# A nanobody against a Burkholderia bacteriophage protein

The starting design is a 122-residue nanobody (VHH), modelled with its framework and CDR3 lying against a helix of its target, a bacteriophage protein from Burkholderia.

Target sequence: MIDVFQTIGSRAFSAHLAKDGMVTLMEQRHEVDRVTLATAYAALVEASEQEADLRDATVEGMMRALIQGYARSH

Starting nanobody: QVQLVESGGGLVQAGASLRLSCAASGSTFDDDYVVMGWYRQAPGKQRELVAAIFLENDRINYADSVKGRFTISRDRAKNMVYLQMNSLKPEDTAVYYCNFIEPDIYTLYPSWGQGTQVTVSS

Computed backbone of the complex, before any changes:
Amino acid sequence: MIDVFQTIGSRAFSAHLAKDGMVTLMEQRHEVDRVTLATAYAALVEASEQEADLRDATVEGMMRALIQGYARSH
Amino acid sequence: QVQLVESGGGLVQAGASLRLSCAASGSTFDDDYVVMGWYRQAPGKQRELVAAIFLENDRINYADSVKGRFTISRDRAKNMVYLQMNSLKPEDTAVYYCNFIEPDIYTLYPSWGQGTQVTVSS
Repeated sequence: MIDVFQTIGSRAFSAHLAKDGMVTLMEQRHEVDRVTLATAYAALVEASEQEADLRDATVEGMMRALIQGYARSH
Repeated sequence: QVQLVESGGGLVQAGASLRLSCAASGSTFDDDYVVMGWYRQAPGKQRELVAAIFLENDRINYADSVKGRFTISRDRAKNMVYLQMNSLKPEDTAVYYCNFIEPDIYTLYPSWGQGTQVTVSS
């Protein structure tokens, strides 16, 4: 399992990658979304501005992109 | 290093079908955490997910815009992934890329193919 934590303003987020390939997005202590690994990676790909971002992708970068996308829309 | 080669693109009329293939080669393919899929990129737009399959359990995801028209599948013995594209529309025009990721604790290890052009005329 892999966990990432990020604060955006006063909002605290985390994202968790489980063994079954599901990513759970939390705001504070509440689950606010649950997506597949494929969907989480797609968020990184669609947010990428440069080709190099597609080659050097990390799990942390993917999870942060997911958090940032959620925070922007909600 | 996994290498991906796409084929099957072309120019077709709206309403036609095409089948894309992606041949994967390189290291042995374990099913843990591996995601293979298809992305597309039209000129001036961001690369977007079309369809993906999680190889451990064959869980499939589709973009909303292609649900019911496109089908992803794989041939495990041949290390092939396919995209069957039916009822094609001009808005499906793009370069289609095969993608492979195999995450570990920190790294995604992405691989991309060279792309195959799909053009759908009205």

Numbering is sequential along each chain and follows no antibody scheme. All structures and outcomes here are computed, and no affinity has been measured.

The binder's Y39, L49, I101, P103 and W112 cover the helical face formed by target L37, Y41, A42 and V45. Binder Y106 and L108 make backbone hydrogen bonds with target V59 and A57, while CDR1 reaches target K19 and CDR2 meets target T36. Each variant is compared with the parent, the best design so far.

## CDR3 and its surroundings

The first variant changes D to V at position 104, where the aspartate only grazes target V59. It is inferior by the score. The valine finds no lasting partner, and although binder R59 gains contacts with target D20 and M22, the contacts do not explain the decline.

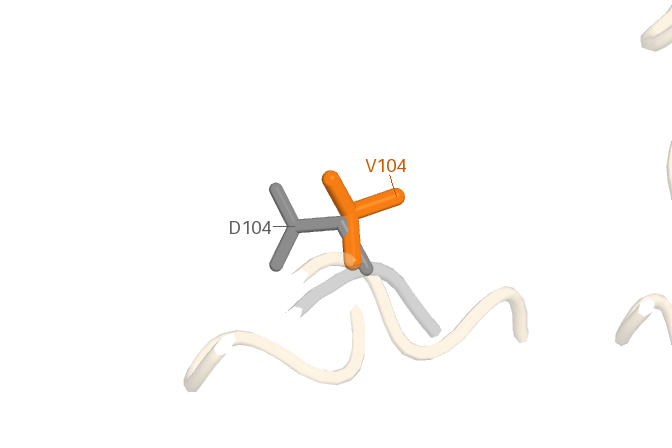
D to V at position 104, with the old side chain gray and the new one orange; target residues, blue in these close-ups, are too distant to appear. In every panel, a dashed line is a polar contact in that particular model; the description keeps to bonds found in a majority of the models.

The next variant combines I to W at position 101 with P to V at position 103. The original residues rest on target Y41 and L37, respectively. Predicted binding is greatly reduced, and no reliable complex emerges. Tryptophan may be too bulky here, but the two effects cannot be separated.

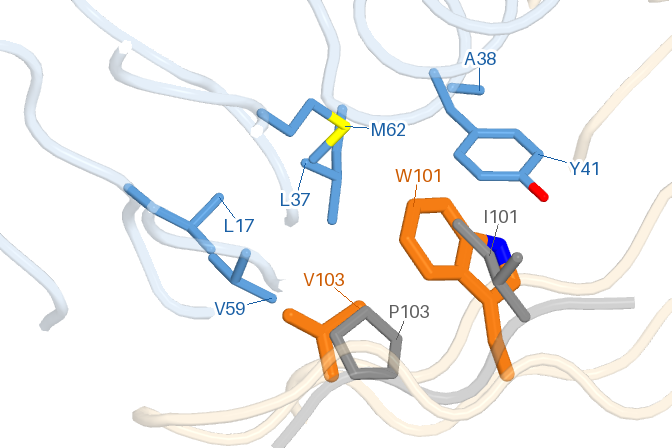
I to W at position 101 and P to V at position 103, with target L37, Y41 and V59.

L to P at position 108 replaces a residue that packs against target Y41, A57, T58, V59 and M62 and bonds to the A57 backbone. The mutation is predicted to be strongly deleterious, leaving the binding mode uncertain. Proline has no amide hydrogen to donate and little reach, so it probably compromises both backbone pairing and packing.

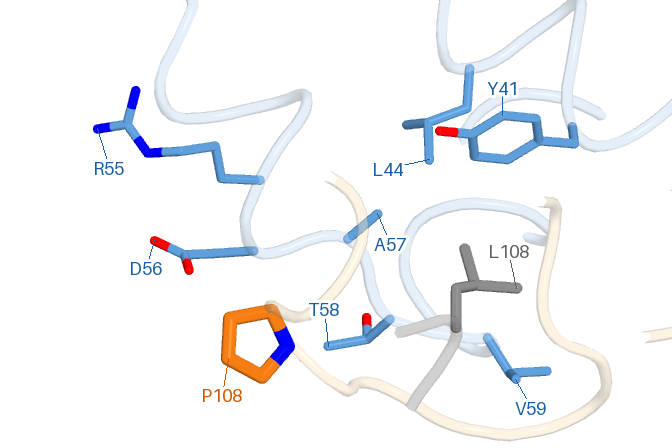
L to P at position 108, overlaid on the parent's pose, with target Y41, A57, T58 and V59.

Nearby, P to M at position 110 alters a residue lying against target R55 and A57. This variant is far inferior by the score and cannot be placed with confidence. A long, flexible side chain may fit poorly where the compact ring sits.

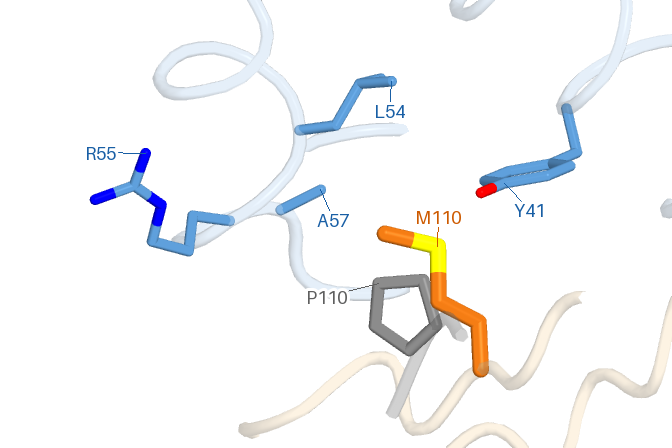
P to M at position 110, with target L54, R55 and A57.

N to R at position 61 is paired with Y to L at position 109. The asparagine packs against and hydrogen-bonds to target T36, whereas the tyrosine just brushes target A57. Predicted binding falls sharply, with no dependable docking. Arginine may be too long for the close polar contact, though losing the tyrosine could also matter.

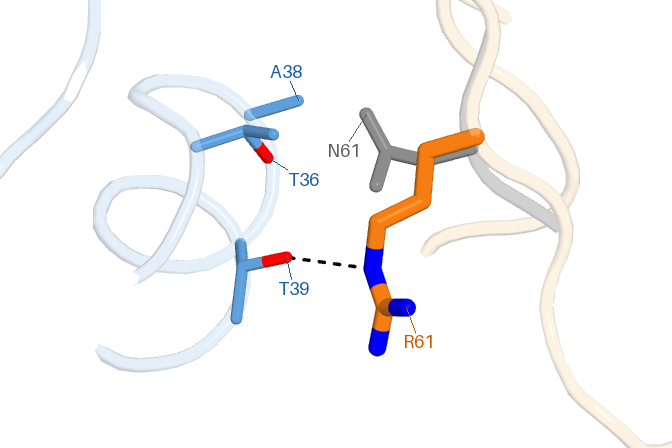
N to R at position 61, with target T36, A38 and T39.

Another variant makes L to N at position 108 and P to S at position 110, replacing the residues that cover the target's surface around Y41 and A57. Together they are predicted to be highly deleterious, and the complex is poorly defined. Both introduce polar groups, and burying an asparagine near target V59 and M62 is one plausible cost.

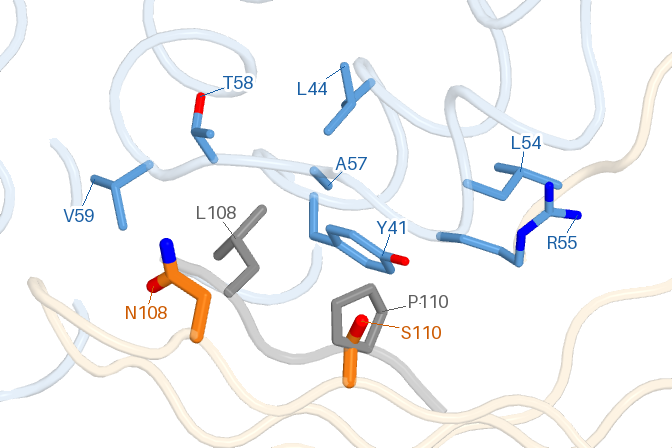
L to N at position 108 and P to S at position 110, overlaid on the parent's pose, with target Y41, A57 and V59.

Y to R at position 106 changes a residue whose backbone hydrogen-bonds to that of target V59. The result is much inferior by the score, with no trustworthy pose. Arginine could in principle make the same bond, which suggests that the side chain matters too: a flexible cation may suit this nonpolar neighborhood less than an aromatic ring.

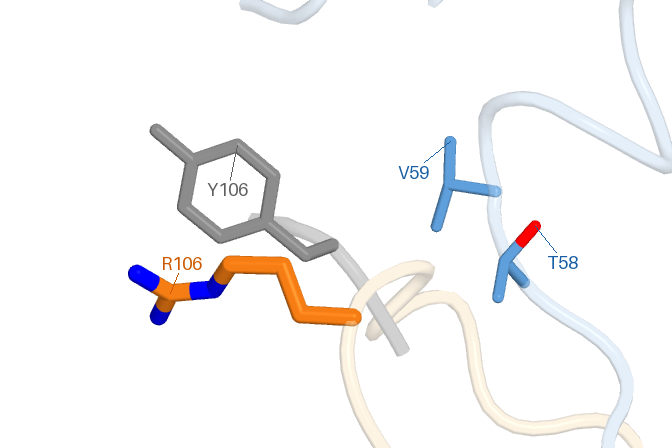
Y to R at position 106, overlaid on the parent's pose, with target T58 and V59.

## The helical face at target L37 and Y41

P to I at position 103, made alone, replaces a proline that sits on target L37. Predicted binding is greatly improved, and this variant becomes the parent. Isoleucine keeps the L37 contact, probably offering more hydrophobic surface and letting the loop settle differently. Elsewhere, binder L49 reaches target A38, and binder R59 leaves target T36 for a salt bridge and hydrogen bond with target D20. Binder Y39 and P110 lose touch with target Y41 and R55, respectively.

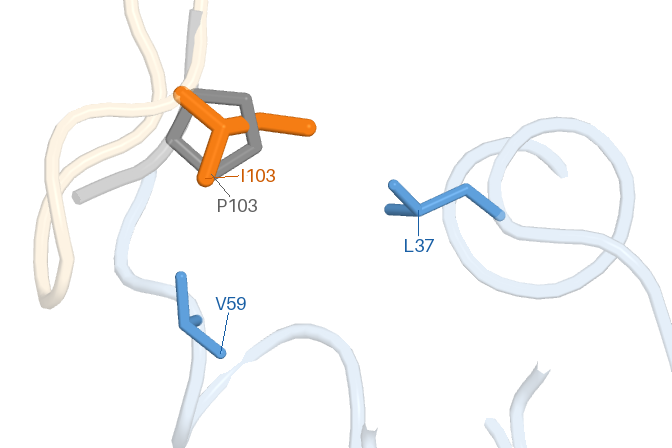
P to I at position 103, with target L37 and V59.

The following variant carries I to F at position 101, which contacts target Y41, and L to I at position 108, which lies among target Y41, V59 and M62. It is superior by the score, and both mutations are carried forward. F101 spans target L37 and Y41, I108 preserves the leucine's contacts, and binder I103 now reaches target V59. The hydrophobic cluster appears more complete, although neither mutation can be credited alone.

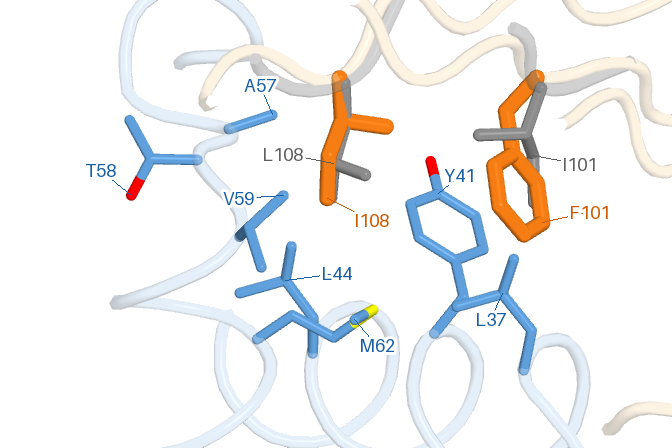
I to F at position 101 and L to I at position 108, with target L37, Y41, V59 and M62.

N to L at position 99 comes with I to V at position 103. The asparagine has only marginal contact with target Y41, while the isoleucine bridges target L37 and V59. The pair is predicted to be deleterious. L99 packs on Y41, and binder Y33 and F101 add contacts, but V103 no longer reaches V59. The shorter side chain may cost more than the additions return, or the leucine may carry its own penalty.

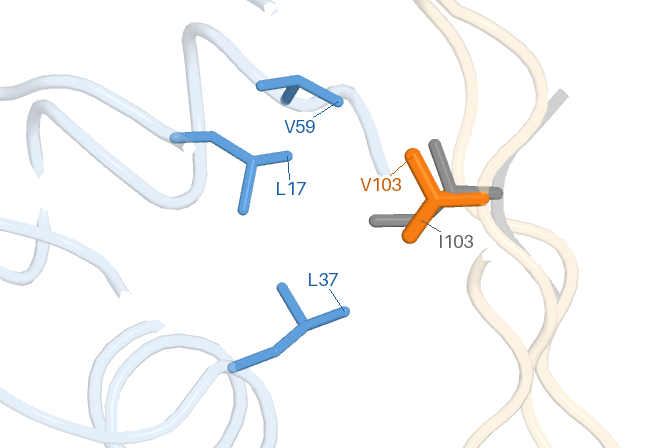
I to V at position 103, with target L17, L37 and V59.

## The backbone pairing and the rim

Y to F at position 106 removes the hydroxyl from a residue that now packs on target I2 as well as bonding to the V59 backbone. Predicted binding is essentially unchanged, so the parent keeps its tyrosine. Phenylalanine makes both contacts, implying that the hydroxyl contributes little.

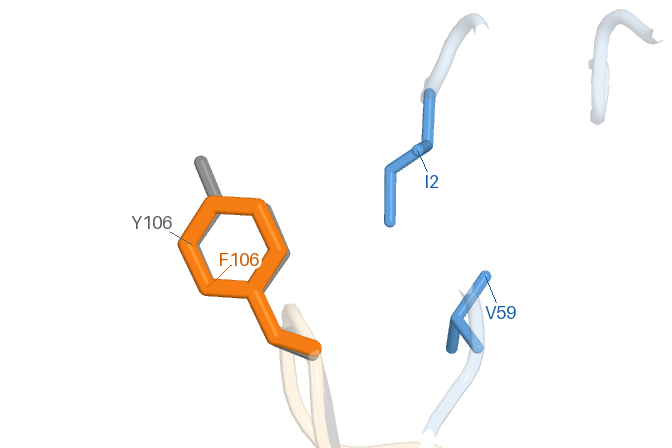
Y to F at position 106, with target I2 and V59.

I to T at position 108 alters the side chain nestled among target Y41, A57, T58, V59 and M62. By the score this variant is far inferior, and its placement is unresolved. Threonine retains isoleucine's branching but is smaller and polar, so the site probably needs hydrophobic bulk.

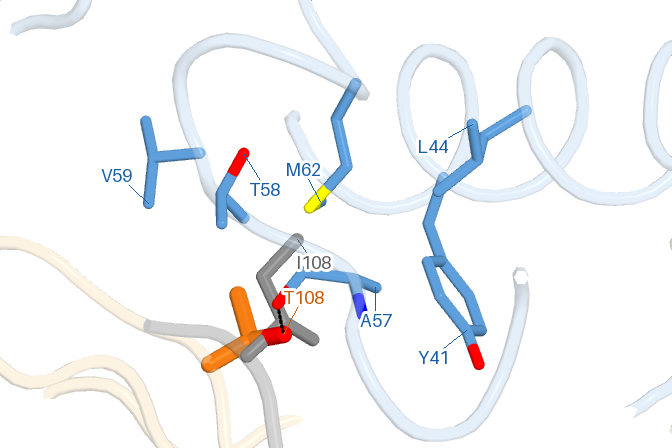
I to T at position 108, with target Y41, A57, V59 and M62.

In CDR2, E to D at position 56 shortens a side chain that lightly touches target K19. Predicted binding is reduced. The aspartate has no persistent contact, binder F54 loses target D20 and G21, and binder V35 loses target L37, although binder Y33 and Q46 gain contacts. The charge is the same, so the glutamate's reach may help position this edge of the interface.

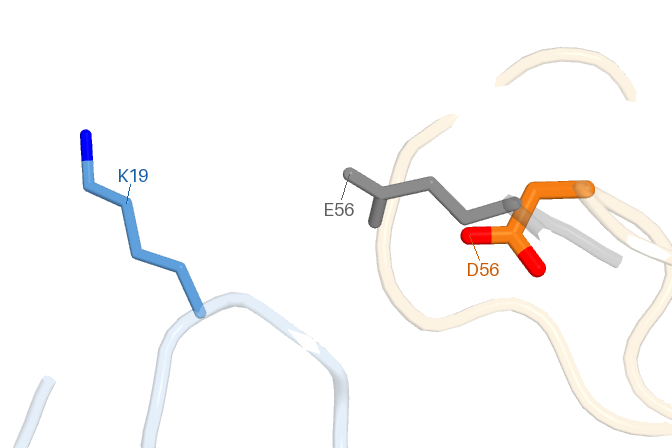
E to D at position 56, with target K19.

Y to W at position 106 is tested with P to A at position 110. In the parent, the tyrosine meets target I2 and V59, and the proline rests on target L54. The combination is predicted to be neutral and is not kept. W106 maintains the tyrosine's contacts, while A110 merely skims the target. Binder Y33 exchanges a hydrogen bond to the target K19 backbone for packing on A18 and L37. Unless the effects cancel, position 106 accepts a larger ring and position 110 a small substitute.

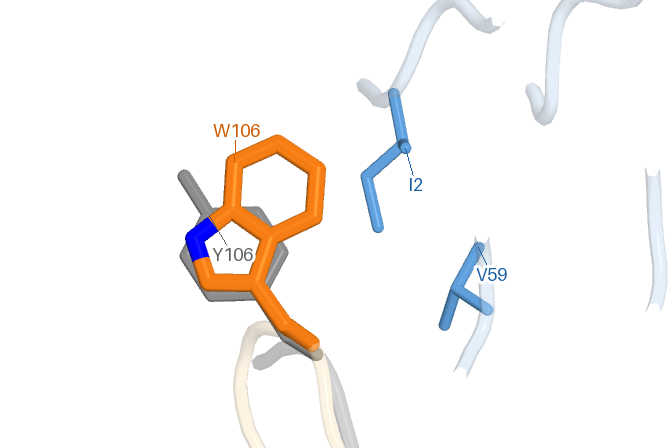
Y to W at position 106, with target I2 and V59.

D to G at position 31 accompanies I to D at position 105. The aspartate has no stable target contact, and the isoleucine is only at the fringe of target I2 and V59. These mutations are predicted to be beneficial and pass into the parent. Neither new residue engages the target steadily. Binder Y33 shifts just as in the preceding neutral variant, so the contacts leave the gain unexplained; an effect on loop conformation is possible.

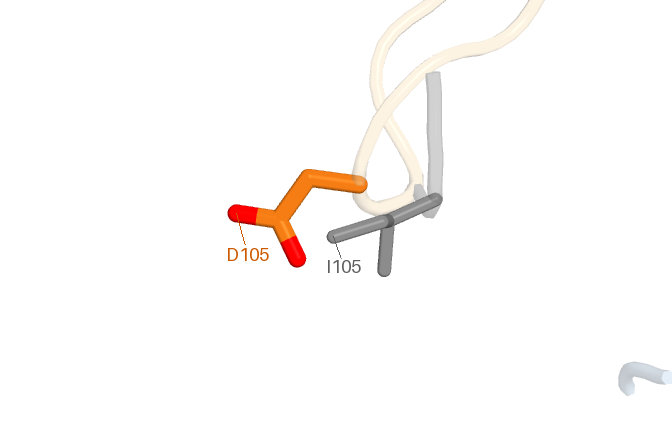
I to D at position 105, with no target residue near enough to be drawn.

Y to P at position 106 and I to T at position 108 replace the residues that pair with the backbone of target V59 and A57. Predicted binding is severely reduced, and no credible arrangement is found. Proline removes the aromatic ring and an amide hydrogen, but T108 alone is already very damaging by the score, so the proline's share is unknown.

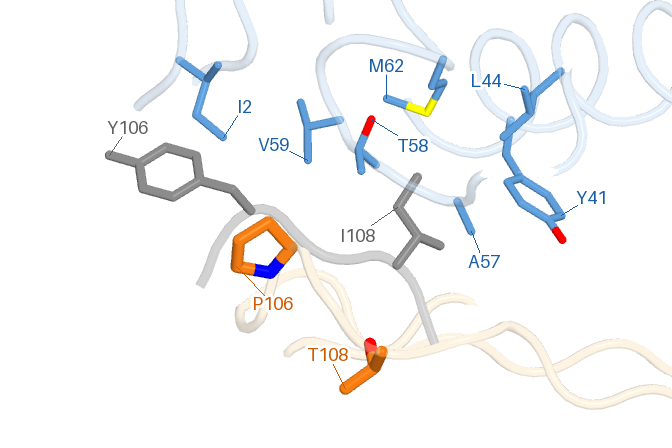
Y to P at position 106 and I to T at position 108, overlaid on the parent's pose, with target I2, Y41, A57 and V59.

## The whole interface

The best design carries G31, F101, I103, D105 and I108. It is far superior to the start by the score, and its interface is predicted with confidence.

Final nanobody: QVQLVESGGGLVQAGASLRLSCAASGSTFDGDYVVMGWYRQAPGKQRELVAAIFLENDRINYADSVKGRFTISRDRAKNMVYLQMNSLKPEDTAVYYCNFFEIDDYTIYPSWGQGTQVTVSS

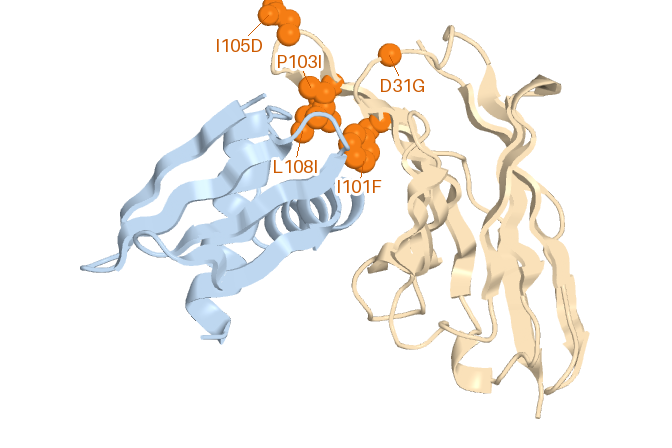
The final complex, with the target pale blue, the binder pale orange and side chains that differ from the start as orange spheres.

The predictions favor continuous hydrophobic cover over target L37, Y41, V59 and M62. In the binder, that means isoleucine at 103, phenylalanine at 101, and isoleucine or leucine at 108. They also favor an aromatic residue at 106, next to target I2, with the backbone bonds from 106 and 108 intact.

Around this core, the modelled framework covers target A38, A42 and V45, and binder Y33 and F54 pack along the target's A18 to G21 segment. Binder R59 pairs with target D20, and binder N61 hydrogen-bonds to target T39. Glutamate is favored over aspartate at 56, and aspartate over valine at 104.

The predictions most clearly disfavor proline or a polar residue at 108, arginine at 106 and methionine at 110. Tryptophan at 101, valine at 103 and arginine at 61 also warrant caution, although each appears only alongside another mutation.